# Fitting an antibody to a charged site on a Toprim domain-containing protein

This site poses a problem of mixed chemistry: basic and acidic side chains crowd its helices, interspersed with hydrophobic residues and exposed backbone. The target is a Toprim domain-containing protein from Candidatus Micrarchaeota, and the binder is an antibody Fv. All structures, and all judgments of whether binding rises, falls or holds, are computed rather than measured.

Target: MRRLQRKQKFLKRTLRELGESGAVILVEGKRDREALERIGVKNRIFLINMSPDRLCERISRTAGEAVILTDFDAAGERLCKRVEEALRSYSVLPNTEMRRKFRYLLGVYNFEEIDRKLEEFEKKVEGDLNG

Starting design: VH: EVQLQESGPSLVKPSQTLSLTCSVTGDSVRSGAWSWIRKFPGNKLEYMGYIGGLDLRFYHPSLKSRISITRDTSKNQYYLQLNSVTTEDTATYYCASGFNEVWGAGTTVTVSS VL: DIVLTQSPATLSVTPGDSVSLSCRASQSVNDNLHWYQQKSHESPRLLIKYTSTRLSGIPSRFSGSGSGTDFTLSINSVETEDFGMYFCQQYFQNPYTFGGGTKLEIK

Folding the sequences together gives this model.
Amino acid sequence: MRRLQRKQKFLKRTLRELGESGAVILVEGKRDREALERIGVKNRIFLINMSPDRLCERISRTAGEAVILTDFDAAGERLCKRVEEALRSYSVLPNTEMRRKFRYLLGVYNFEEIDRKLEEFEKKVEGDLNG
Amino acid sequence: EVQLQESGPSLVKPSQTLSLTCSVTGDSVRSGAWSWIRKFPGNKLEYMGYIGGLDLRFYHPSLKSRISITRDTSKNQYYLQLNSVTTEDTATYYCASGFNEVWGAGTTVTVSS
Amino acid sequence: DIVLTQSPATLSVTPGDSVSLSCRASQSVNDNLHWYQQKSHESPRLLIKYTSTRLSGIPSRFSGSGSGTDFTLSINSVETEDFGMYFCQQYFQNPYTFGGGTKLEIK
């Protein structure tokens, strides 16, 4: 009961800080983007659909910080490292902490599932309050 | 199948608060993003804002000082409040799911003395 | 603010004609450009999301293309049910904005 409500407060703060940061968000594909938008993420979202170097050059023209939300499989972990390196080379602050928070708080492994994971979490909180 | 339906007054006096309800069936308002959009006379559409996960809210910057979007999961409804209305707020108001995949039928609100 | 400019404002055609509707953004929106149809006395209906993804139930004569700042909605062989207003919209950057619309009308 109290553990779920404490987790909910932390998650709400995490999402608020993301939205207020002005950072752009980098995801692997269209389904990840749609899932983030469905939960109300208002940041500009870019697909990683070209080389990290080309992508991060473009981002550097419009943003000073980027949140990397790649999946937690082996390919997604390697992509996260490659994008992080490219962001630094273009003087854009990489943020991988948010990615880890979503895994810790919601159990997100693939970001296309984040809307479902948030819905399941909110149902647990509501059900515990009722029962 | 998701369905949305607006309800509220059709006439509001200047300086009053416009309050609208969107009733949702076929999905829960507990999660996801739920929007309000309005269409002015002359066919100009304006995205007013939405309420997202964990009741985080997003508003058009020009409306931020006088708009409120809220929801009630027990009634499966979400709401628009627009304070201090003027005749320039006369419009057809739509509720819509997320990023406008499903729209309500719209309700026309006239602001007039 | 990202301004979406639709042209032409009015397009008069005969059923069976093929047409293209233009939407130009004042700055890049990548592929975040969406198309709506609104017929008289109806609410808007989403046709195309993310430039080219047709929603379920939308006839195949509708297609979208473009990227960045220049986008096109194409209707291959207009049918009488297609007449009405068409709007483009972006939600790449706040404030989310709509174009001014193109009226498709019978000649």
């Amino acid at each position: 009961m109290r553990r779920l409500q404490r987790k909910q407060k932390f998650l709400k703060r995490t999402l608020r800080e993301l939205g207020e940061s002005g950072a752009v968000i980098l995801v692997e594909g269209k389904r990840d983007r749609e899932a983030l938008e469905r939960i109300g993420v208002k940041n500009r979202i870019f697909l990683i659909n070209m080389s990290p170097d080309r992508l991060c050059e473009r981002i550097s023209r419009t943003a000073g910080e980027a949140v990397i939300l790649t999946d937690f499989d082996a390919a997604g972990e390697r992509l996260c490292k490659r994008v992080e390196e490219a962001l630094r080379s273009y003087s854009v602050l990489p943020n991988t902490e948010m990615r880890r928070k979503f895994r810790y708080l919601l159990g997100v492994y693939n970001f296309e599932e984040i809307d479902r994971k948030l819905e399941e979490f909110e149902k647990k909180v509501e059900g515990d309050l009722n029962g | 199948e998701v369905q949305l339906q607006e309800s509220g007054p059709s006439l509001v006096k200047p300086s009053q608060t416009l309050s609208l309800t969107c009733s949702v069936t076929g999905d829960s308002v507990r999660s996801g993003a739920w929007s309000w959009i309005r269409k002015f006379p002359g066919n100009k559409l304006e995205y007013m804002g939405y309420i997202g996960g964990l009741d985080l809210r997003f508003y058009h910057p020009s409306l931020k000082s006088r708009i409120s979007i809220t929801r009630d999961t027990s009634k499966n409804q979400y709401y628009l409040q627009l304070n201090s209305v003027t005749t320039e707020d006369t419009a057809t108001y739509y509720c819509a799911s997320g990023f406008n995949e499903v729209w309500g039928a719209g309700t026309t609100v006239t602001v007039s003395s | 603010d990202i301004v979406l400019t639709q042209s032409p404002a009015t397009l008069s055609v005969t059923p069976g004609d093929s047409v293209s509707l233009s939407c130009r953004a004042s700055q890049s929106v990548n592929d975040n450009l969406h198309w709506y149809q609104q017929k008289s006395h109806e609410s808007p209906r989403l046709l195309i999301k993310y430039t080219s993804t047709r929603l379920s139930g939308i006839p195949s004569r509708f297609s979208g293309s473009g990227s960045g700042t220049d986008f096109t909605l194409s209707i291959n062989s207009v049918e009488t049910e297609d007449f009405g207003m068409y709007f483009c919209q972006q939600y790449f950057q706040n404030p989310y904005t709509f174009g001014g619309g193109t009226k498709l009308e019978i000649k």

HC and LC mark the antibody's heavy and light chains, each numbered sequentially, and unmarked residues belong to the target. Each trial starts from the parent sequence, the best design up to that point.

## The light chain near Arg33

In trial 1, if LC Asp31Asn/Tyr91Thr is made, predicted binding is comparable, and the parent sequence stays. LC Asp31 gives up its salt bridge with Arg33, and the shorter LC Thr91 loses the tyrosine's packing against Glu37. HC Arg30 and HC Ser31 gain polar contacts with Glu119, which may compensate.

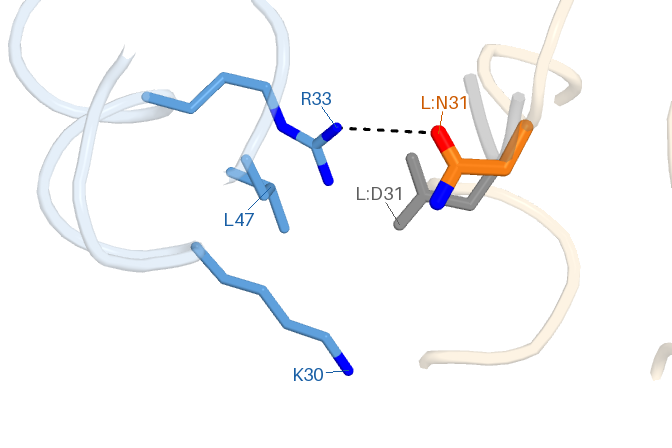
LC Asp31Asn with Lys30, Arg33 and Leu47, showing the old side chain in gray, the new one in orange and target residues in blue. These views use one predicted model apiece and draw its polar contacts as dashes; some don't hold up in repeat predictions, and the text doesn't count them.

As a variant of the parent sequence, trial 2's LC Asn30Asp/Thr53Glu is predicted to be a stronger binder. LC Asn30 only grazes Phe46, whereas the aspartate rests against it and pairs with Arg58. LC Glu53, replacing a threonine with no stable contact, lies against Lys30 and forms a salt bridge with Arg33, which LC Asp31 releases. Both acids plausibly suit this basic surface, though their contributions cannot be separated. Both are carried forward.

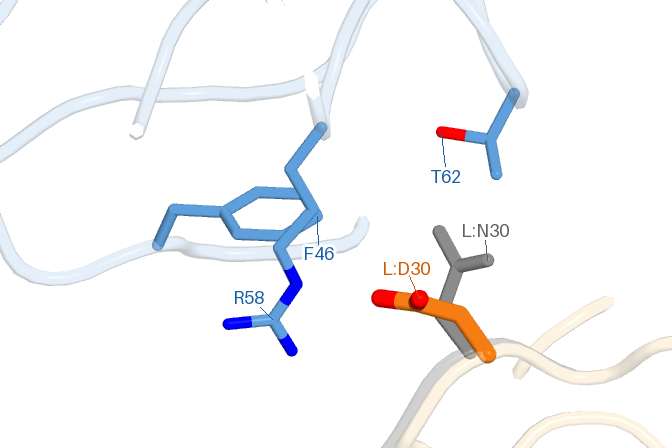
LC Asn30Asp with Phe46, Arg58 and Thr62, the old binder superimposed on the new pose.

## The acidic helix and the stretch from Ile39 to Phe46

In trial 3, HC Arg30Tyr/Phe99Asn is expected to make the binder inferior to the parent sequence, and is dropped. HC Arg30 forms salt bridges with Glu119 and Glu126, for which the neutral tyrosine substitutes a hydrogen bond to Glu126. HC Asn99 loses the phenyl ring's packing on Glu37. Either loss could matter, despite a new salt bridge from HC Arg71 to Glu122.

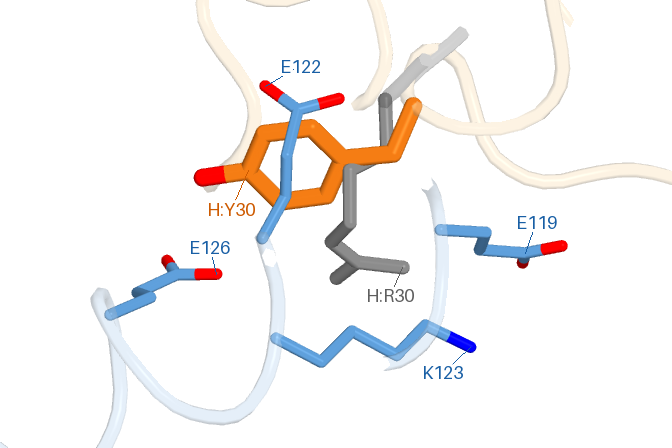
HC Arg30Tyr with Glu119, Glu122, Lys123 and Glu126.

Introduce HC Gly52Phe/LC Phe92Trp, as trial 4 does, and the result is a decline in predicted binding. Yet both residues gain contacts. HC Phe52 lies against Ile39 and Gly40, while LC Trp92 keeps the packing on Arg44, adds a backbone hydrogen bond to it and reaches Phe46 and Thr62. Elsewhere, HC Arg30 loses Glu119 and HC Ser31 loses Leu118, suggesting that added bulk shifts the heavy chain. The pair is not kept.

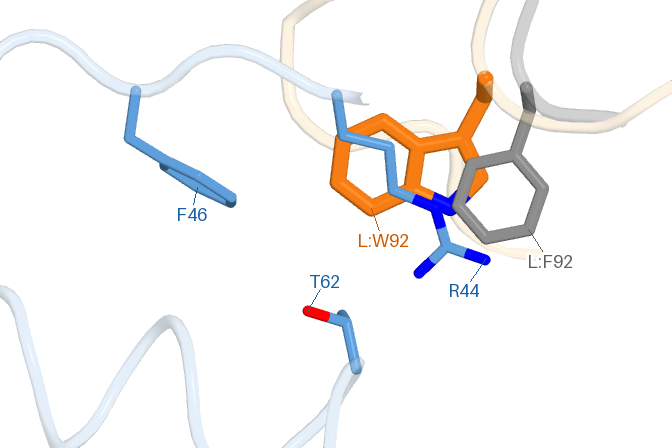
LC Phe92Trp with Arg44, Phe46 and Thr62.

## The helical face around Leu15

Trial 5 sets HC Ala33Glu/Leu56Trp against the parent sequence: the variant is predicted to bind far more weakly and is discarded. In the parent sequence, HC Ala33 bonds backbone to backbone with Arg38, and HC Leu56 lies across Lys12, Leu15 and Arg16. The variant cannot be placed reliably on the target, so crowding by the larger side chains is only a guess.

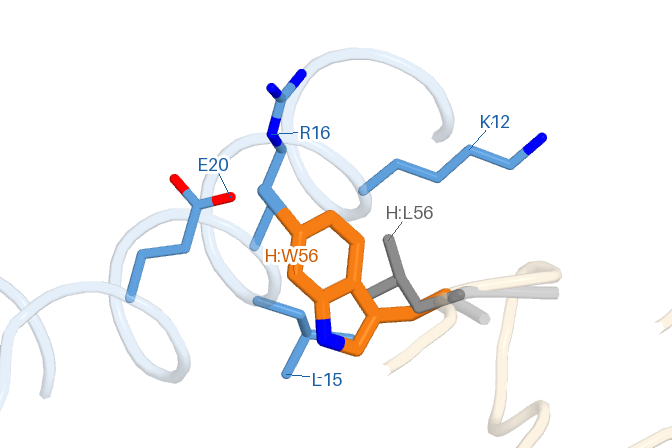
HC Leu56Trp with Lys12, Leu15, Arg16 and Glu20.

With HC Asp27Asn/Leu56Phe included in trial 6, the binder is expected to fall far short of the parent sequence, which stands. HC Asp27 has no lasting target contact to lose, so suspicion falls on the aromatic ring at HC position 56. That change is not isolated, however, and again there is no dependable model of the complex.

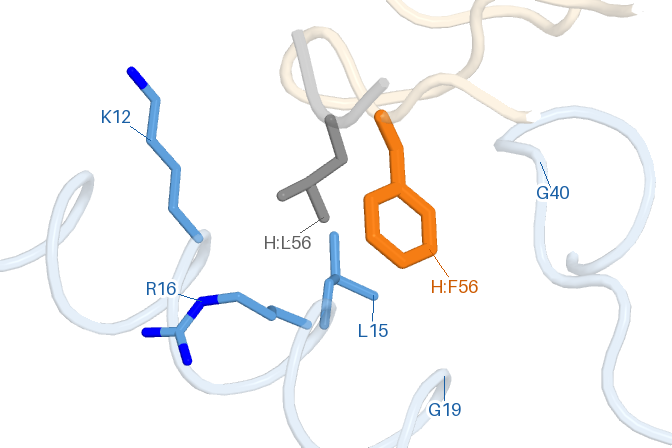
HC Leu56Phe with Lys12, Leu15, Arg16, Gly19 and Gly40.

If HC Ser31His/Leu54Arg is made, in trial 7, predicted binding is far poorer, and neither change is kept. HC Leu54 normally nestles among Leu11, Lys12, Leu15, Leu118 and Glu122, while HC Ser31 touches Leu118 and hydrogen-bonds to Glu119. Burying a charge among leucines is probably costly, but the variant's placement is too uncertain to show this.

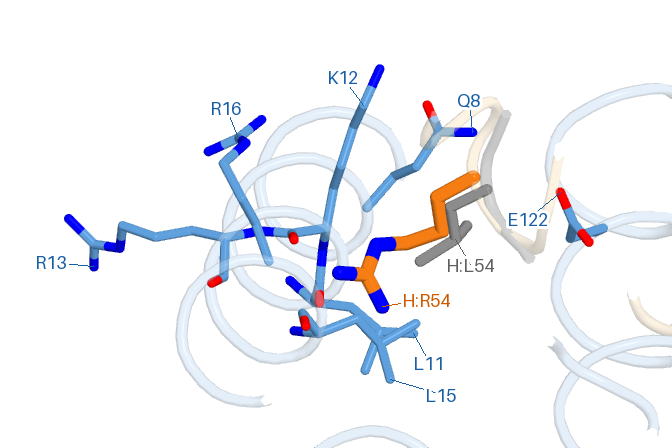
HC Leu54Arg, superimposed on the earlier design's pose, with Gln8, Leu11, Lys12, Arg13, Leu15, Arg16 and Glu122.

## The surface from Arg38 to Phe46

The variant in trial 8, HC Asp55Glu/LC Phe92Trp, is modelled as a stronger binder than the parent sequence. LC Trp92 again adds a backbone hydrogen bond to Arg44 and spreads its larger ring over Phe46 and Thr62. HC position 55 only brushes Lys12 with either acid. The contacts point to the tryptophan as the benefit, and thus to HC Phe52 as the liability in trial 4, although neither is tested alone. HC Glu55 and LC Trp92 are carried forward.

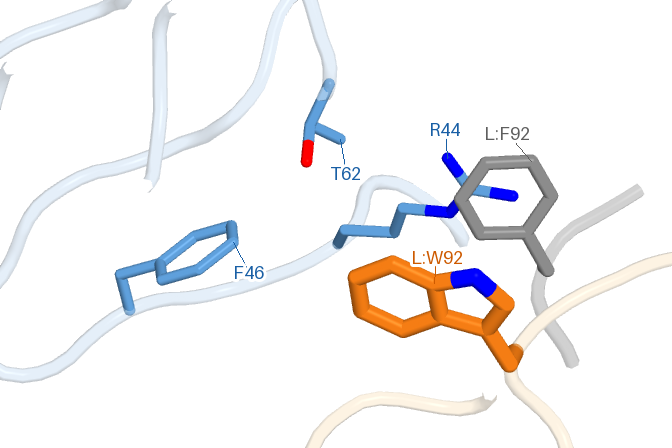
LC Phe92Trp beside Arg44, Phe46 and Thr62.

In trial 9, HC Gly52Thr/Gly53Val makes the binder far inferior in predicted binding, and is set aside. HC Thr52 gains hydrogen bonds to the backbone of Ile39 and Gly40. HC Val53 contacts Ile39 and Leu118, but the glycine's backbone bond with Ile39 disappears, and HC Arg30 loses Glu119. The glycines may allow a close approach that larger residues obstruct.

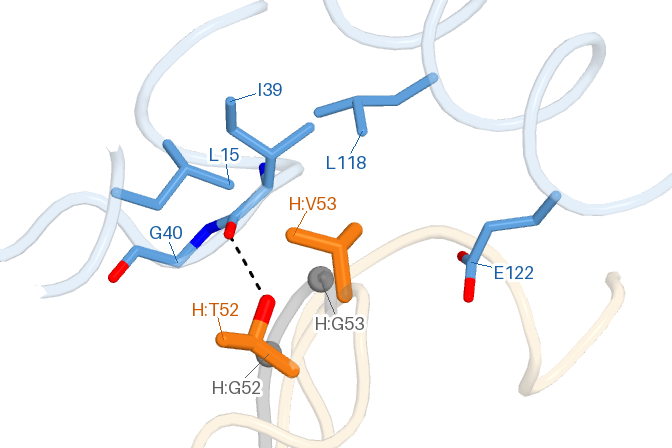
HC Gly52Thr/Gly53Val with Leu15, Ile39, Gly40, Leu118 and Glu122.

Introduce HC Gly32Gln/LC Gln93Trp in trial 10 and there is no real shift in predicted binding, so the parent sequence remains. HC Gln32 and LC Trp93 turn glancing contacts into packing on Arg38 and Arg44, respectively. LC Trp92, however, loses its bond to Arg44 and its contact with Thr62, so gains and losses may cancel.

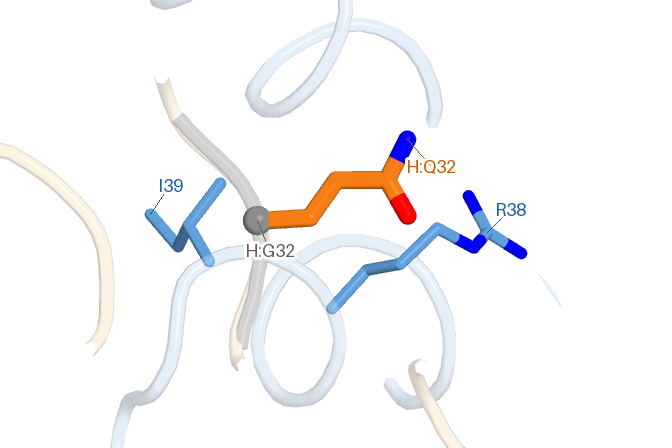
HC Gly32Gln with Arg38 and Ile39.

Trial 11 compares HC Gly53Phe/Phe58Tyr with the parent sequence: the variant is computed to bind far more weakly and is dropped. HC Phe53 keeps the backbone bond with Ile39 and adds packing on Ile39, Leu118 and Glu119, but HC Ser28 and HC Arg30 lose their hold on Glu119. HC Tyr58 also loses the phenylalanine's contact with Lys42. The new ring at HC position 53 may displace polar contacts worth more than its packing.

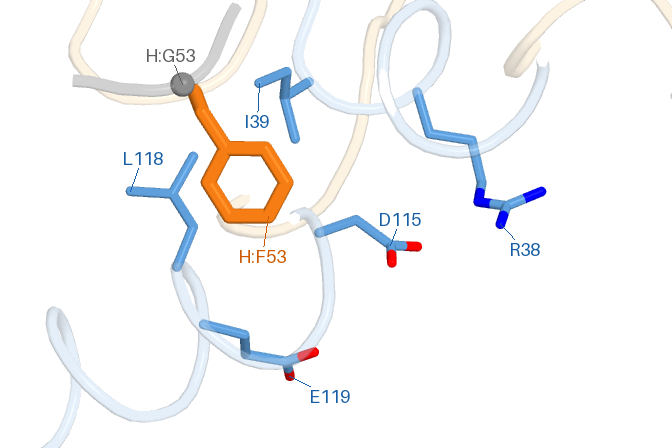
HC Gly53Phe with Arg38, Ile39, Asp115, Leu118 and Glu119.

Carrying HC Ala33Gln/LC Trp92Tyr, the binder in trial 12 is expected to underperform the parent sequence by a wide margin, and is not adopted. HC Gln33 retains the backbone bond with Arg38 but adds nothing. LC Tyr92 still engages Arg44 but misses Phe46 and Thr62, and LC Asp30 parts from Arg58. This fits a preference for tryptophan, though the glutamine may share responsibility.

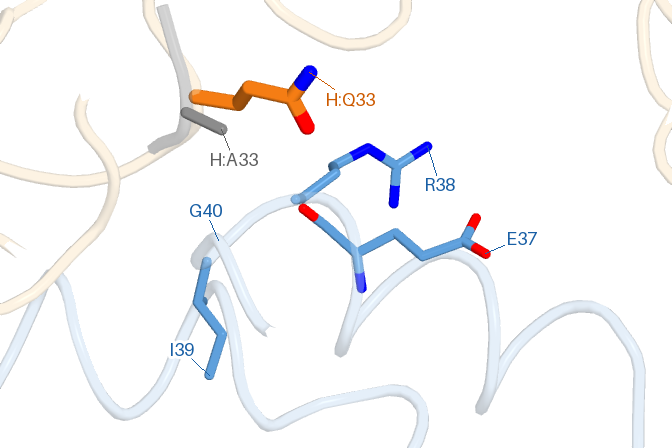
HC Ala33Gln with Glu37, Arg38, Ile39 and Gly40.

## Helix contacts at Arg16, Glu119 and Arg33

If trial 13's HC Leu56Val/LC Tyr96Gln is made, binding is predicted to be poorer, and the parent sequence stays. The shorter HC Val56 reaches Leu15 but no longer Arg16, and LC Gln96 loses a faint contact with Lys42. HC Ser28 and HC Arg30 also release Glu119. Together with the aromatic variants, this suggests that leucine's size and shape suit HC position 56.

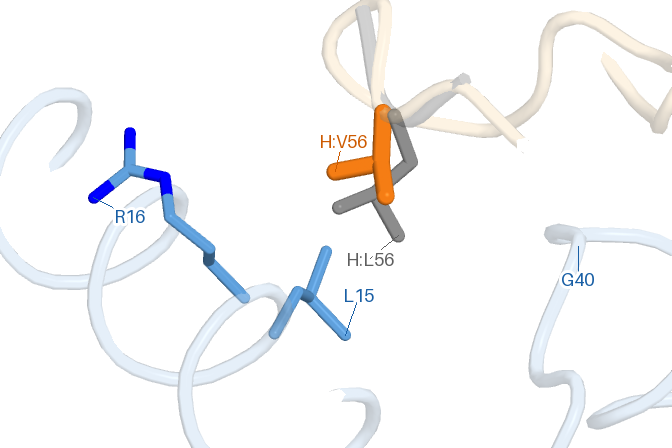
HC Leu56Val with Leu15, Arg16 and Gly40.

As a variant of the parent sequence, HC Arg30His/Phe99Asp in trial 14 is a far weaker predicted binder and is discarded. HC His30 hydrogen-bonds to Glu126 but lacks the arginine's salt bridges. HC Asp99 loses the packing on Glu37 and may be repelled by that acid. As in trial 3, the two positions change together, so their effects remain entangled.

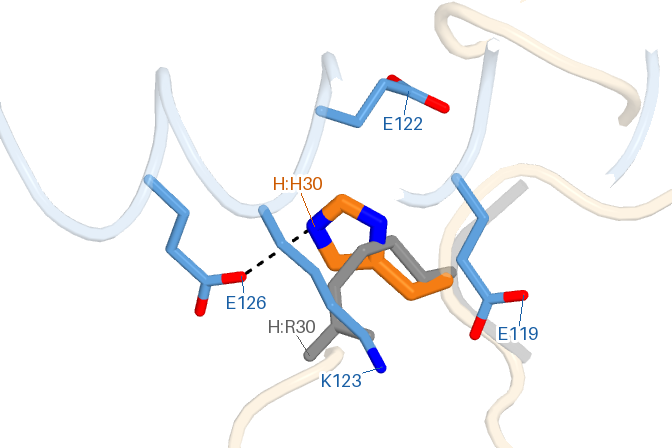
HC Arg30His with Glu119, Glu122, Lys123 and Glu126.

Introduce HC Ala33Gly/LC Glu53Asp in trial 15 and predicted binding declines, leaving the parent sequence in place. HC Gly33 keeps the backbone bond with Arg38, though losing the methyl group may loosen the loop. The shorter LC Asp53 pairs with Lys30 instead of Arg33, and HC Arg30 loses its salt bridge to Glu119. Either change could account for the decline.

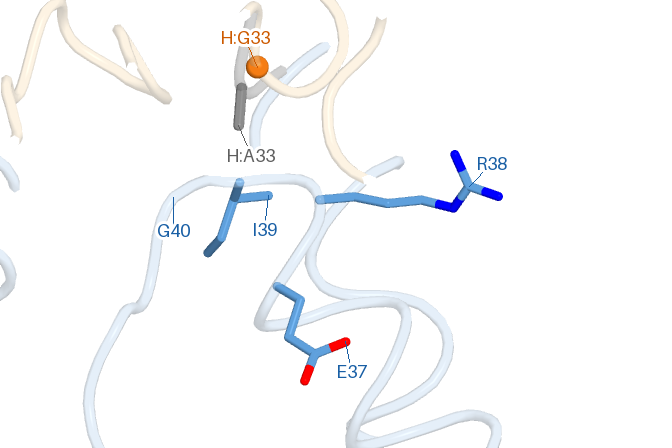
HC Ala33Gly with Glu37, Arg38, Ile39 and Gly40.

## The whole interface

The best design comes from trial 8 and combines HC Asp55Glu with LC Asn30Asp/Thr53Glu/Phe92Trp. It is predicted to bind far better than the starting design, with a confidently modelled interface.

Final design: VH: EVQLQESGPSLVKPSQTLSLTCSVTGDSVRSGAWSWIRKFPGNKLEYMGYIGGLELRFYHPSLKSRISITRDTSKNQYYLQLNSVTTEDTATYYCASGFNEVWGAGTTVTVSS VL: DIVLTQSPATLSVTPGDSVSLSCRASQSVDDNLHWYQQKSHESPRLLIKYTSERLSGIPSRFSGSGSGTDFTLSINSVETEDFGMYFCQQYWQNPYTFGGGTKLEIK

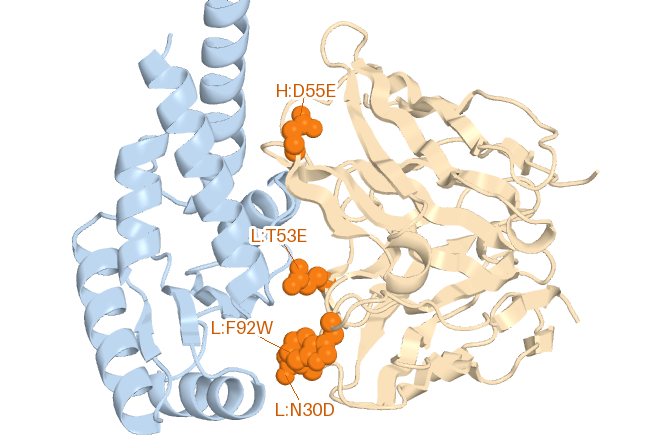
The final complex, with the target in pale blue, the binder in pale orange and side chains that differ from the start as orange spheres.

The predictions favor charge matched patch by patch: acids at LC positions 30 and 31 for Arg58, LC Glu53 for Arg33, LC Lys49 for Glu34, and HC Arg30 for Glu119 and Glu126. For packing, they favor HC Leu54 and HC Leu56 around Leu15, the rings of HC Phe99 and LC Tyr50 against Glu37, and LC Trp92 across Arg44, Phe46 and Thr62. Where the backbones meet at Arg38 and Ile39, they favor the small HC Ala33, HC Gly52 and HC Gly53.

Because every change was made in a pair, these preferences are inferences. They argue against bulk at HC positions 33, 52 and 53, charge at HC position 54, aromatic or shorter side chains at HC position 56, and small polar residues at HC position 99. Extra packing appears to be a poor trade when it costs the heavy chain its polar contacts with Glu119.